# Exploring an antibody interface with ribonuclease VapC

The target is ribonuclease VapC from candidate division MSBL1, possibly a single domain of it: MVLVDTTFIIDVMKRVPEAIDKAEELERSSEETRIPTPVIFELCEGIERSDHPIEKWEKVMRVLASFLEAPLNSKHAREAGRKSGRLIREGKALDPINVLIGGMATAEGEFLVTRDGDFERIPGVKVEGY

The starting binder is an antibody Fv with these heavy-chain and light-chain variable domains: VH: QVQLQQSGADLVRPGASVKLSCTASGFDIKYYPIHWVKQRPEQGLEWIGRIRIKSGSIKYAPKFQDKATLTADTSSNTAYLQLSSLTSEDTAVYYCGRGGGIDSWGQGTTLTVSS VL: DIVMTQSQKLMSTSVGDRVSITCKASQIIDEVVAWYQQKPGQSPKPLIYLASERQTGVPDRFTGSGSGTDFTLTINNVQSDDLADYFCLQYYSYPYTFGAGTKLELK

This is the structural model for those sequences.
Amino acid sequence: MVLVDTTFIIDVMKRVPEAIDKAEELERSSEETRIPTPVIFELCEGIERSDHPIEKWEKVMRVLASFLEAPLNSKHAREAGRKSGRLIREGKALDPINVLIGGMATAEGEFLVTRDGDFERIPGVKVEGY
Amino acid sequence: QVQLQQSGADLVRPGASVKLSCTASGFDIKYYPIHWVKQRPEQGLEWIGRIRIKSGSIKYAPKFQDKATLTADTSSNTAYLQLSSLTSEDTAVYYCGRGGGIDSWGQGTTLTVSS
Amino acid sequence: DIVMTQSQKLMSTSVGDRVSITCKASQIIDEVVAWYQQKPGQSPKPLIYLASERQTGVPDRFTGSGSGTDFTLTINNVQSDDLADYFCLQYYSYPYTFGAGTKLELK
Repeated sequence: MVLVDTTFIIDVMKRVPEAIDKAEELERSSEETRIPTPVIFELCEGIERSDHPIEKWEKVMRVLASFLEAPLNSKHAREAGRKSGRLIREGKALDPINVLIGGMATAEGEFLVTRDGDFERIPGVKVEGY
Repeated sequence: QVQLQQSGADLVRPGASVKLSCTASGFDIKYYPIHWVKQRPEQGLEWIGRIRIKSGSIKYAPKFQDKATLTADTSSNTAYLQLSSLTSEDTAVYYCGRGGGIDSWGQGTTLTVSS
Repeated sequence: DIVMTQSQKLMSTSVGDRVSITCKASQIIDEVVAWYQQKPGQSPKPLIYLASERQTGVPDRFTGSGSGTDFTLTINNVQSDDLADYFCLQYYSYPYTFGAGTKLELK
């Protein structure tokens, strides 16, 4: 299984060539691609803050319908909480949603497909760029 | 910290071949596209191509298709640009870069082709 | 190949000014444009991606705008440290292509 983040989904919707190439590569592989539910939170929040929320809702719903979801659970929350607390104590706090996504990736031993450099700062997260 | 460290300046004769290196730290090149870009004095930047090591996918700009060869060695975390049949037109600074839209750049390697 | 045209080769400005650098694509490329700053002897520094998104660590006086074929990099409150060459890049389709650059200098 491979997890994708918000930056990848947005780049695919905007038809960024490197994101499209990565999406096609993932489709050809035997691995399932899943959207973490915290990513769905970020997408929905971004749409409601935007200039054209109704139009963007339709586009995002089509994208979400084409992907399987990975629900956040207690195992993921515990892993993310430990990482967040460590980062805060070290003066290296990151956005809590990114740490939740990173916690899911590390708890499941899965790669995260992203352009966001913050994930490389979360201990144990395996990142696959595009 | 993401860094791309390129090989030092090189002086080569016309007709020779050269292999320029780009060593990554702070990330694994197997999982990111690596781009190469040429810059000549008083000229703009020219995209040479990119390599995706995991899939084996390589793209070249048409003008570099018969000039450049992109390779990599995952064990040393190093990408390579090989240039063949060198001419004075190949005198340039060569950059490696990471990722979509090329969001991280090496420091550049100056190549001089001199008779 | 998509041609990226920066019609302004050289722009003269003063510290504190607002400067707009333009880039035009030979076809519609949506928002798939990046902007770079380059100083002599240095590698290009990423400023903007997807036409309007600032790279991490780039001051907010740098803004990007545009969609389709016409793109603009705006520098508000120009500082002496902003004197450099500026390039656009389309990464909408292969091969990727750069603009020829715009040099920003002091009057």

The site on the target combines helical residues, including Lys14, Pro17, Glu18, Asp21, Glu25 and Glu120, with loop residues such as Val16, Phe111, Arg115 and the tail from Val127 to Tyr130. It is rich in charge, with nonpolar patches in between.

Every structure and binding outcome here is a computed prediction, and none comes from an assay. Each round makes one substitution in the template, meaning the best design so far. Residues are numbered sequentially along each chain, not by an antibody numbering scheme.

## Round 1: heavy-chain Y31I

Suppose we introduce Y31I in CDR-H1. Is binding predicted to drop?

Result: Yes, sharply, so the template stays as it is.

Heavy-chain Tyr31 rests against the target's Phe111 and Glu128 and forms a backbone-to-backbone hydrogen bond with Gly129. The isoleucine variant cannot be placed reliably, so its contacts are unknown. A short, branched side chain may be a poor replacement for the broad aromatic ring.

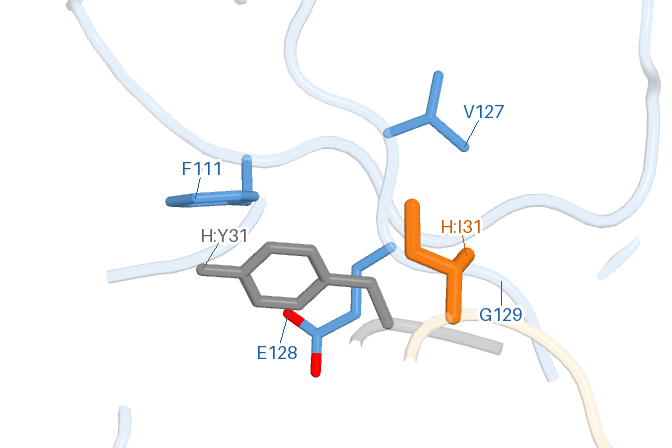
Heavy-chain Y31I near the target's Phe111, Val127, Glu128 and Gly129, with the old side chain in gray, the new one in orange and target residues in blue. Here and below, any dashes link polar atoms that lie close in one sampled model; only those that persist from model to model count as bonds in the text.

## Round 2: light-chain V32L

What does V32L in CDR-L1 do to binding?

Result: It strengthens predicted binding, and the variant becomes the template.

Light-chain Val32 only grazes the target's Lys14 and Pro17, whereas leucine settles against Val16. Its extra carbon plausibly gives a better fit to this nonpolar patch. Elsewhere, heavy-chain Arg50 gains packing with the target's Glu18.

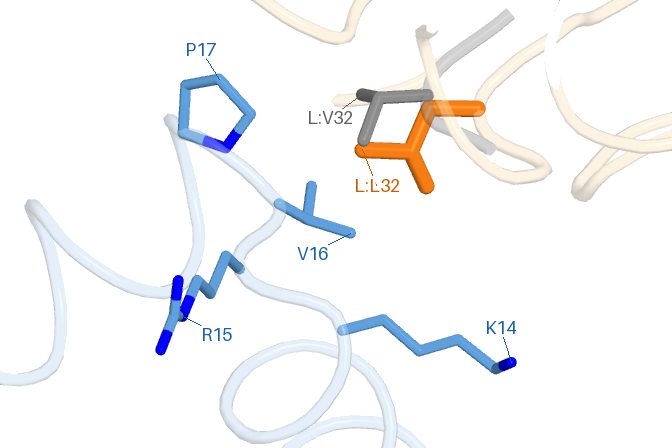
Light-chain V32L beside the target's Lys14, Arg15, Val16 and Pro17.

## Round 3: heavy-chain D28E

Is D28E in CDR-H1 harmful or helpful?

Result: Neither, by prediction, and the template keeps aspartate.

Neither acid makes a lasting contact with the target. Lengthening the side chain while keeping its charge apparently matters little here.

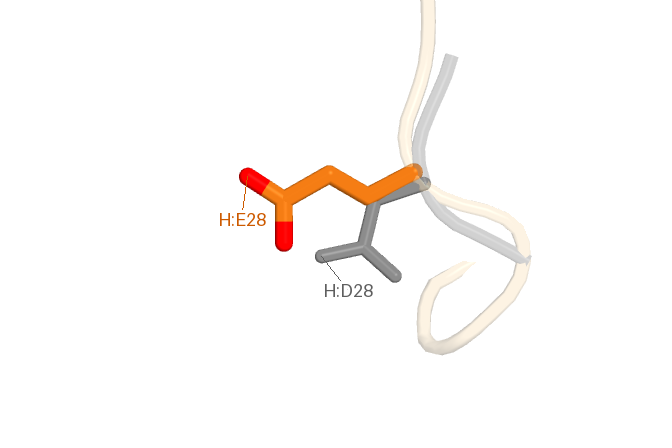
Heavy-chain D28E, with no target residue near enough to draw.

## Round 4: heavy-chain K54R

What is the expected outcome of K54R in CDR-H2, relative to the template?

Result: Binding is likely impaired, so lysine stays.

Heavy-chain Lys54 forms a salt bridge with the target's Glu128. Arginine keeps it and also pairs with Glu25, but brings its positive charge close to the target's Lys22. That repulsion may outweigh the added attraction.

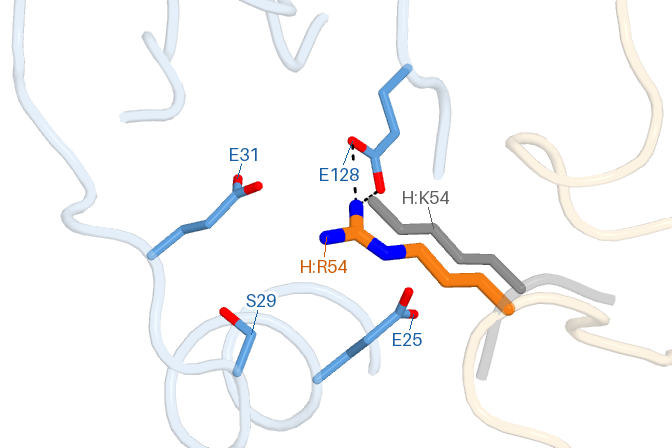
Heavy-chain K54R with the target's Glu25, Ser29, Glu31 and Glu128.

## Round 5: heavy-chain G99E

True or false: the G99E variant, altered in CDR-H3, binds less tightly than the template.

Result: False. It is predicted to bind more tightly and becomes the new template.

Neither glycine nor glutamate holds a steady contact with the target in this comparison, so the contacts leave the gain unexplained. Replacing a flexible glycine might help the loop hold its shape.

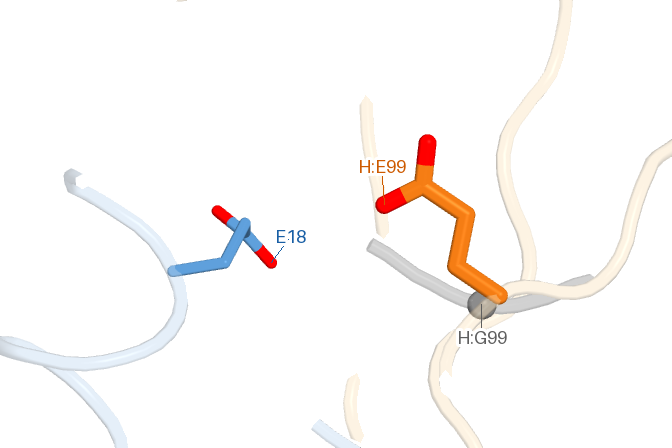
Heavy-chain G99E and the target's Glu18.

## Round 6: heavy-chain G101Y

Which binds more tightly, the template or its CDR-H3 variant G101Y?

Result: The template does, according to the prediction, and Gly101 is retained.

Heavy-chain Gly101 just brushes the target's Arg115, while tyrosine lies against that arginine and hydrogen-bonds to it. These attractive contacts do not account for the decline. Perhaps the loop needs glycine's small size or backbone freedom at this spot.

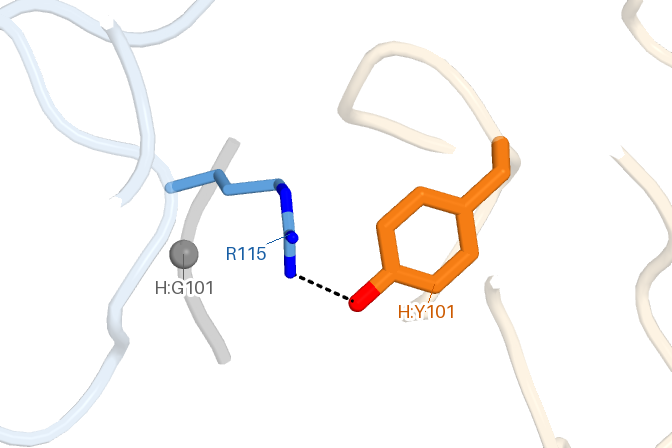
Heavy-chain G101Y by the target's Arg115, with the old binder overlaid on the new pose.

## Round 7: heavy-chain I102P

If we introduce I102P in CDR-H3, is binding predicted to drop?

Result: No, it is predicted to rise, and Pro102 joins the template.

Neither residue touches the target consistently, though light-chain Tyr96 gains packing with the target's Glu18. Proline restricts the backbone, so it may steady the loop and help its neighbours sit well.

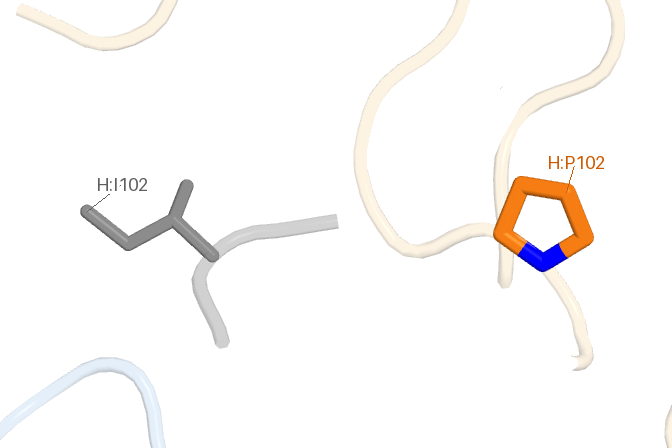
Heavy-chain I102P, with the old binder overlaid on the new pose and no target residue within drawing range.

## Round 8: heavy-chain S57D

How does S57D in CDR-H2 affect binding?

Result: Predicted binding holds about steady, and the template is unchanged.

Heavy-chain Ser57 has only a glancing contact with the target's Glu25. Aspartate puts a negative charge near the target's Asp21, and Glu25 loses both a salt bridge with heavy-chain Arg52 and a hydrogen bond with heavy-chain Ser55. These changes look unfavorable, yet bring no clear penalty.

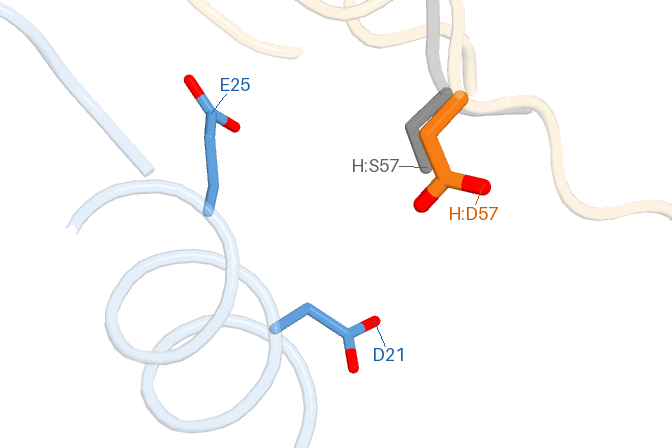
Heavy-chain S57D near the target's Asp21 and Glu25.

## Round 9: light-chain L32V

Does L32V, which restores the starting residue in CDR-L1, help or harm?

Result: It is predicted to do substantial harm, so Leu32 remains.

Both residues pack against the target's Val16 in this setting, but with valine, heavy-chain Arg52 loses its salt bridge to the target's Glu25. That bridge also vanishes in round 8 without clear cost, so the contacts hardly explain so large a drop. Together with round 2, the outcome suggests that leucine fills this space better.

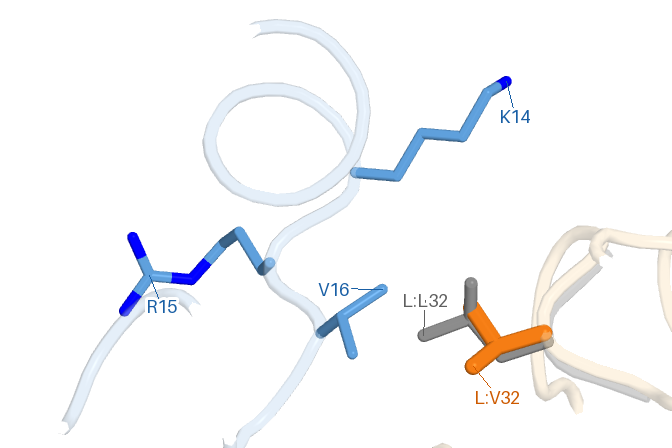
Light-chain L32V with the target's Lys14, Arg15 and Val16.

## Round 10: heavy-chain G100L

How is G100L in CDR-H3 expected to fare against the template?

Result: Binding is likely improved, and this variant takes over as the template.

Leucine, like the glycine before it, has no persistent contact with the target. The benefit may be indirect, through loop shape or packing within the antibody, but the interface offers no explanation.

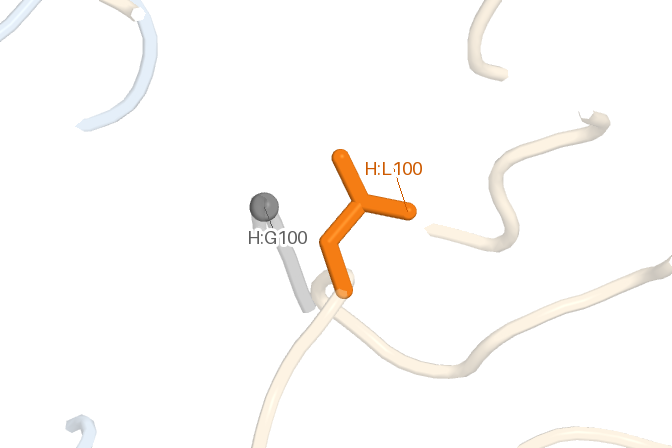
Heavy-chain G100L, with the old binder overlaid on the new pose and no target residue close enough to show.

## Round 11: light-chain L50F

True or false: L50F in CDR-L2 loosens binding compared with the template.

Result: False. Predicted binding is roughly equal, and the template keeps leucine.

Light-chain Leu50 leans on the target's Lys14, and phenylalanine does the same while also reaching Val16. However, light-chain Glu31 stops packing against Lys14, and light-chain Tyr96 loses its hydrogen bond to the target's Glu18. The gain and the losses may cancel.

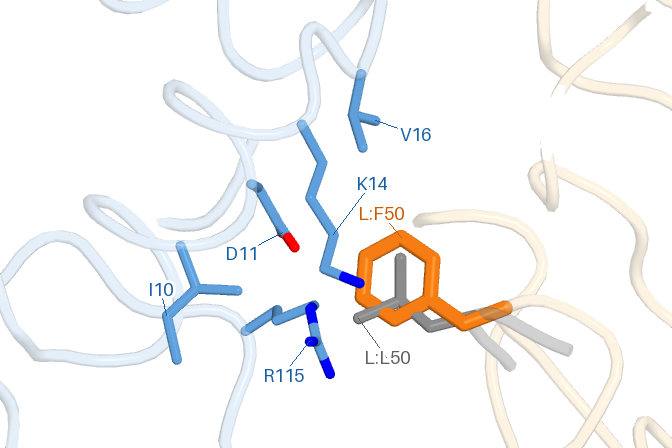
Light-chain L50F among the target's Ile10, Asp11, Lys14, Val16 and Arg115.

## Round 12: heavy-chain Y31I

Compare the current template with its Y31I variant in CDR-H1: which binds more tightly?

Result: The template has the stronger predicted binding, so Tyr31 stays.

This time the variant's contacts can be read. Isoleucine keeps the packing with the target's Glu128 and the backbone hydrogen bond to Gly129, but no longer reaches Phe111. Heavy-chain Tyr32 also loses touch with the target's Val127. The aromatic ring seems to supply packing that isoleucine cannot, consistent with round 1.

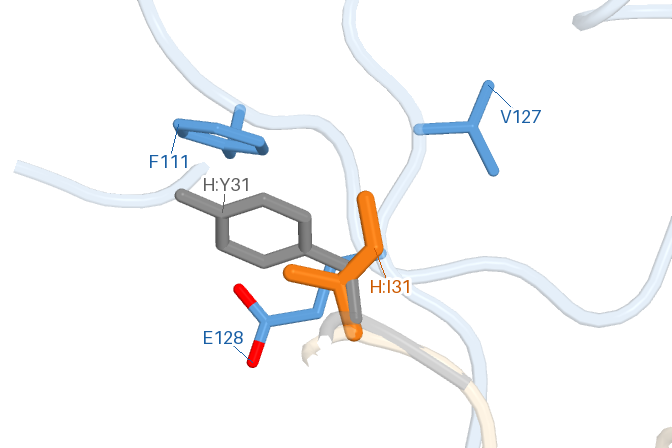
Heavy-chain Y31I alongside the target's Phe111, Val127 and Glu128.

## Round 13: light-chain L50V

Assume we make L50V in CDR-L2. Is binding predicted to fall?

Result: Yes, it is, and Leu50 is kept.

Where leucine packs against the target's Lys14, the shorter valine scarcely reaches it. Light-chain Glu31 loses its packing with Lys14 too. Since phenylalanine is tolerated, this position probably needs enough nonpolar bulk to meet the lysine's hydrocarbon stem.

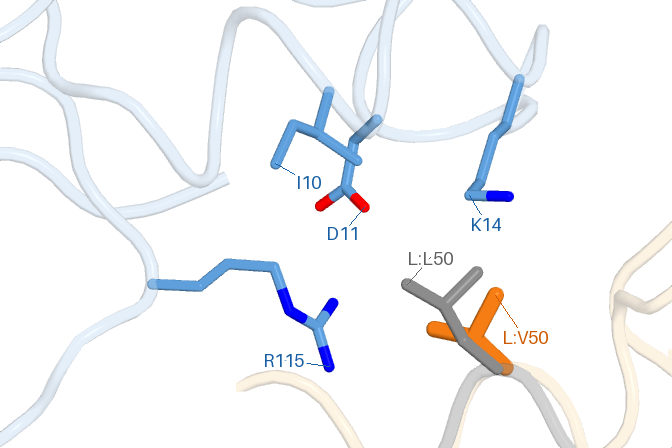
Light-chain L50V with the target's Ile10, Asp11, Lys14 and Arg115.

## Round 14: light-chain Y96K

What does Y96K in CDR-L3 do to binding?

Result: It greatly weakens predicted binding, and the template stands.

Light-chain Tyr96 packs against the target's Pro17 and Glu18 and hydrogen-bonds to Glu18. Lysine still lies against Glu18 and forms a salt bridge with it, but gives up Pro17. Heavy-chain Leu100 now meets the target's Val16, Glu18 and Arg115, while heavy-chain Glu99 loses a hydrogen bond it makes in this template to the backbone of the target's Tyr130. The ring may support the surrounding loops in a way that a flexible, charged chain cannot.

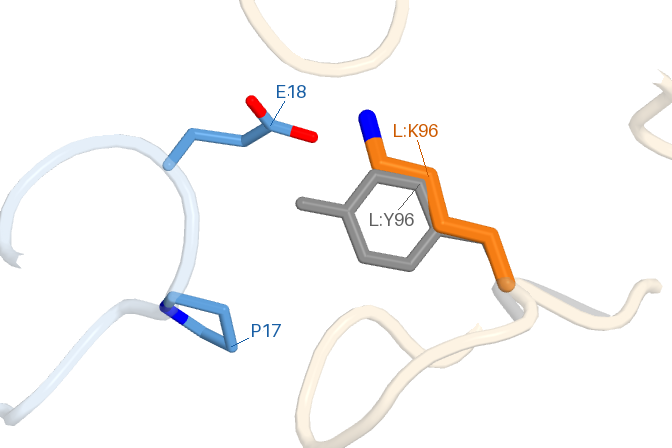
Light-chain Y96K next to the target's Pro17 and Glu18.

## The final design

The best design overall is the template from round 10, carrying light-chain V32L and heavy-chain G99E, G100L and I102P. It is predicted to bind far better than the starting antibody, with a confidently modelled interface.

Its sequence is: VH: QVQLQQSGADLVRPGASVKLSCTASGFDIKYYPIHWVKQRPEQGLEWIGRIRIKSGSIKYAPKFQDKATLTADTSSNTAYLQLSSLTSEDTAVYYCGRELGPDSWGQGTTLTVSS VL: DIVMTQSQKLMSTSVGDRVSITCKASQIIDELVAWYQQKPGQSPKPLIYLASERQTGVPDRFTGSGSGTDFTLTINNVQSDDLADYFCLQYYSYPYTFGAGTKLELK

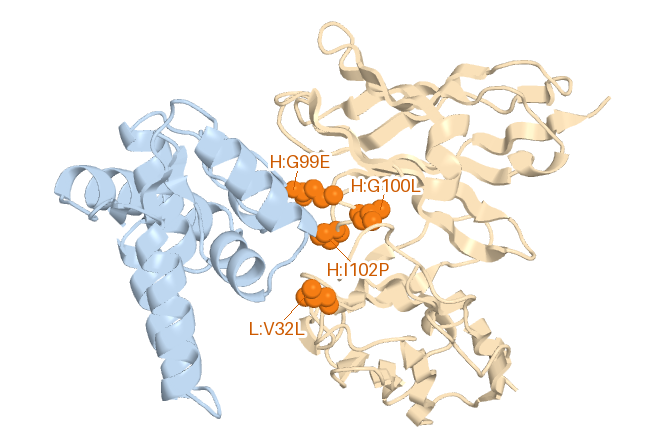
The final complex, with the target in pale blue, the binder in pale orange and side chains that differ from the start as orange spheres.

## What this target wants from a binder

The predictions favor aromatic rings at heavy-chain 31, against the target's Phe111 and Glu128, and at light-chain 96, against Pro17 and Glu18. They favor leucine at light-chain 32 for the target's Val16, and leucine or phenylalanine at light-chain 50 for Lys14.

Complementary charges carry much of the remaining modelled interface. Heavy-chain Arg50, Arg52, Lys54 and Arg98 meet the target's acidic Glu18, Asp21, Glu128 and Glu120, while light-chain Glu31 pairs with Lys14. Of these, only Lys54 is tested, and lysine is preferred to arginine.

In CDR-H3, the predictions favor Glu99, Leu100, Gly101 and Pro102, possibly for loop shape, although Glu99 also contacts the target's Tyr130 in the final model.

They argue against valine at light-chain 32 or 50, lysine at light-chain 96, isoleucine at heavy-chain 31 and tyrosine at heavy-chain 101. On this surface, a new salt bridge or hydrogen bond does not by itself guarantee stronger predicted binding.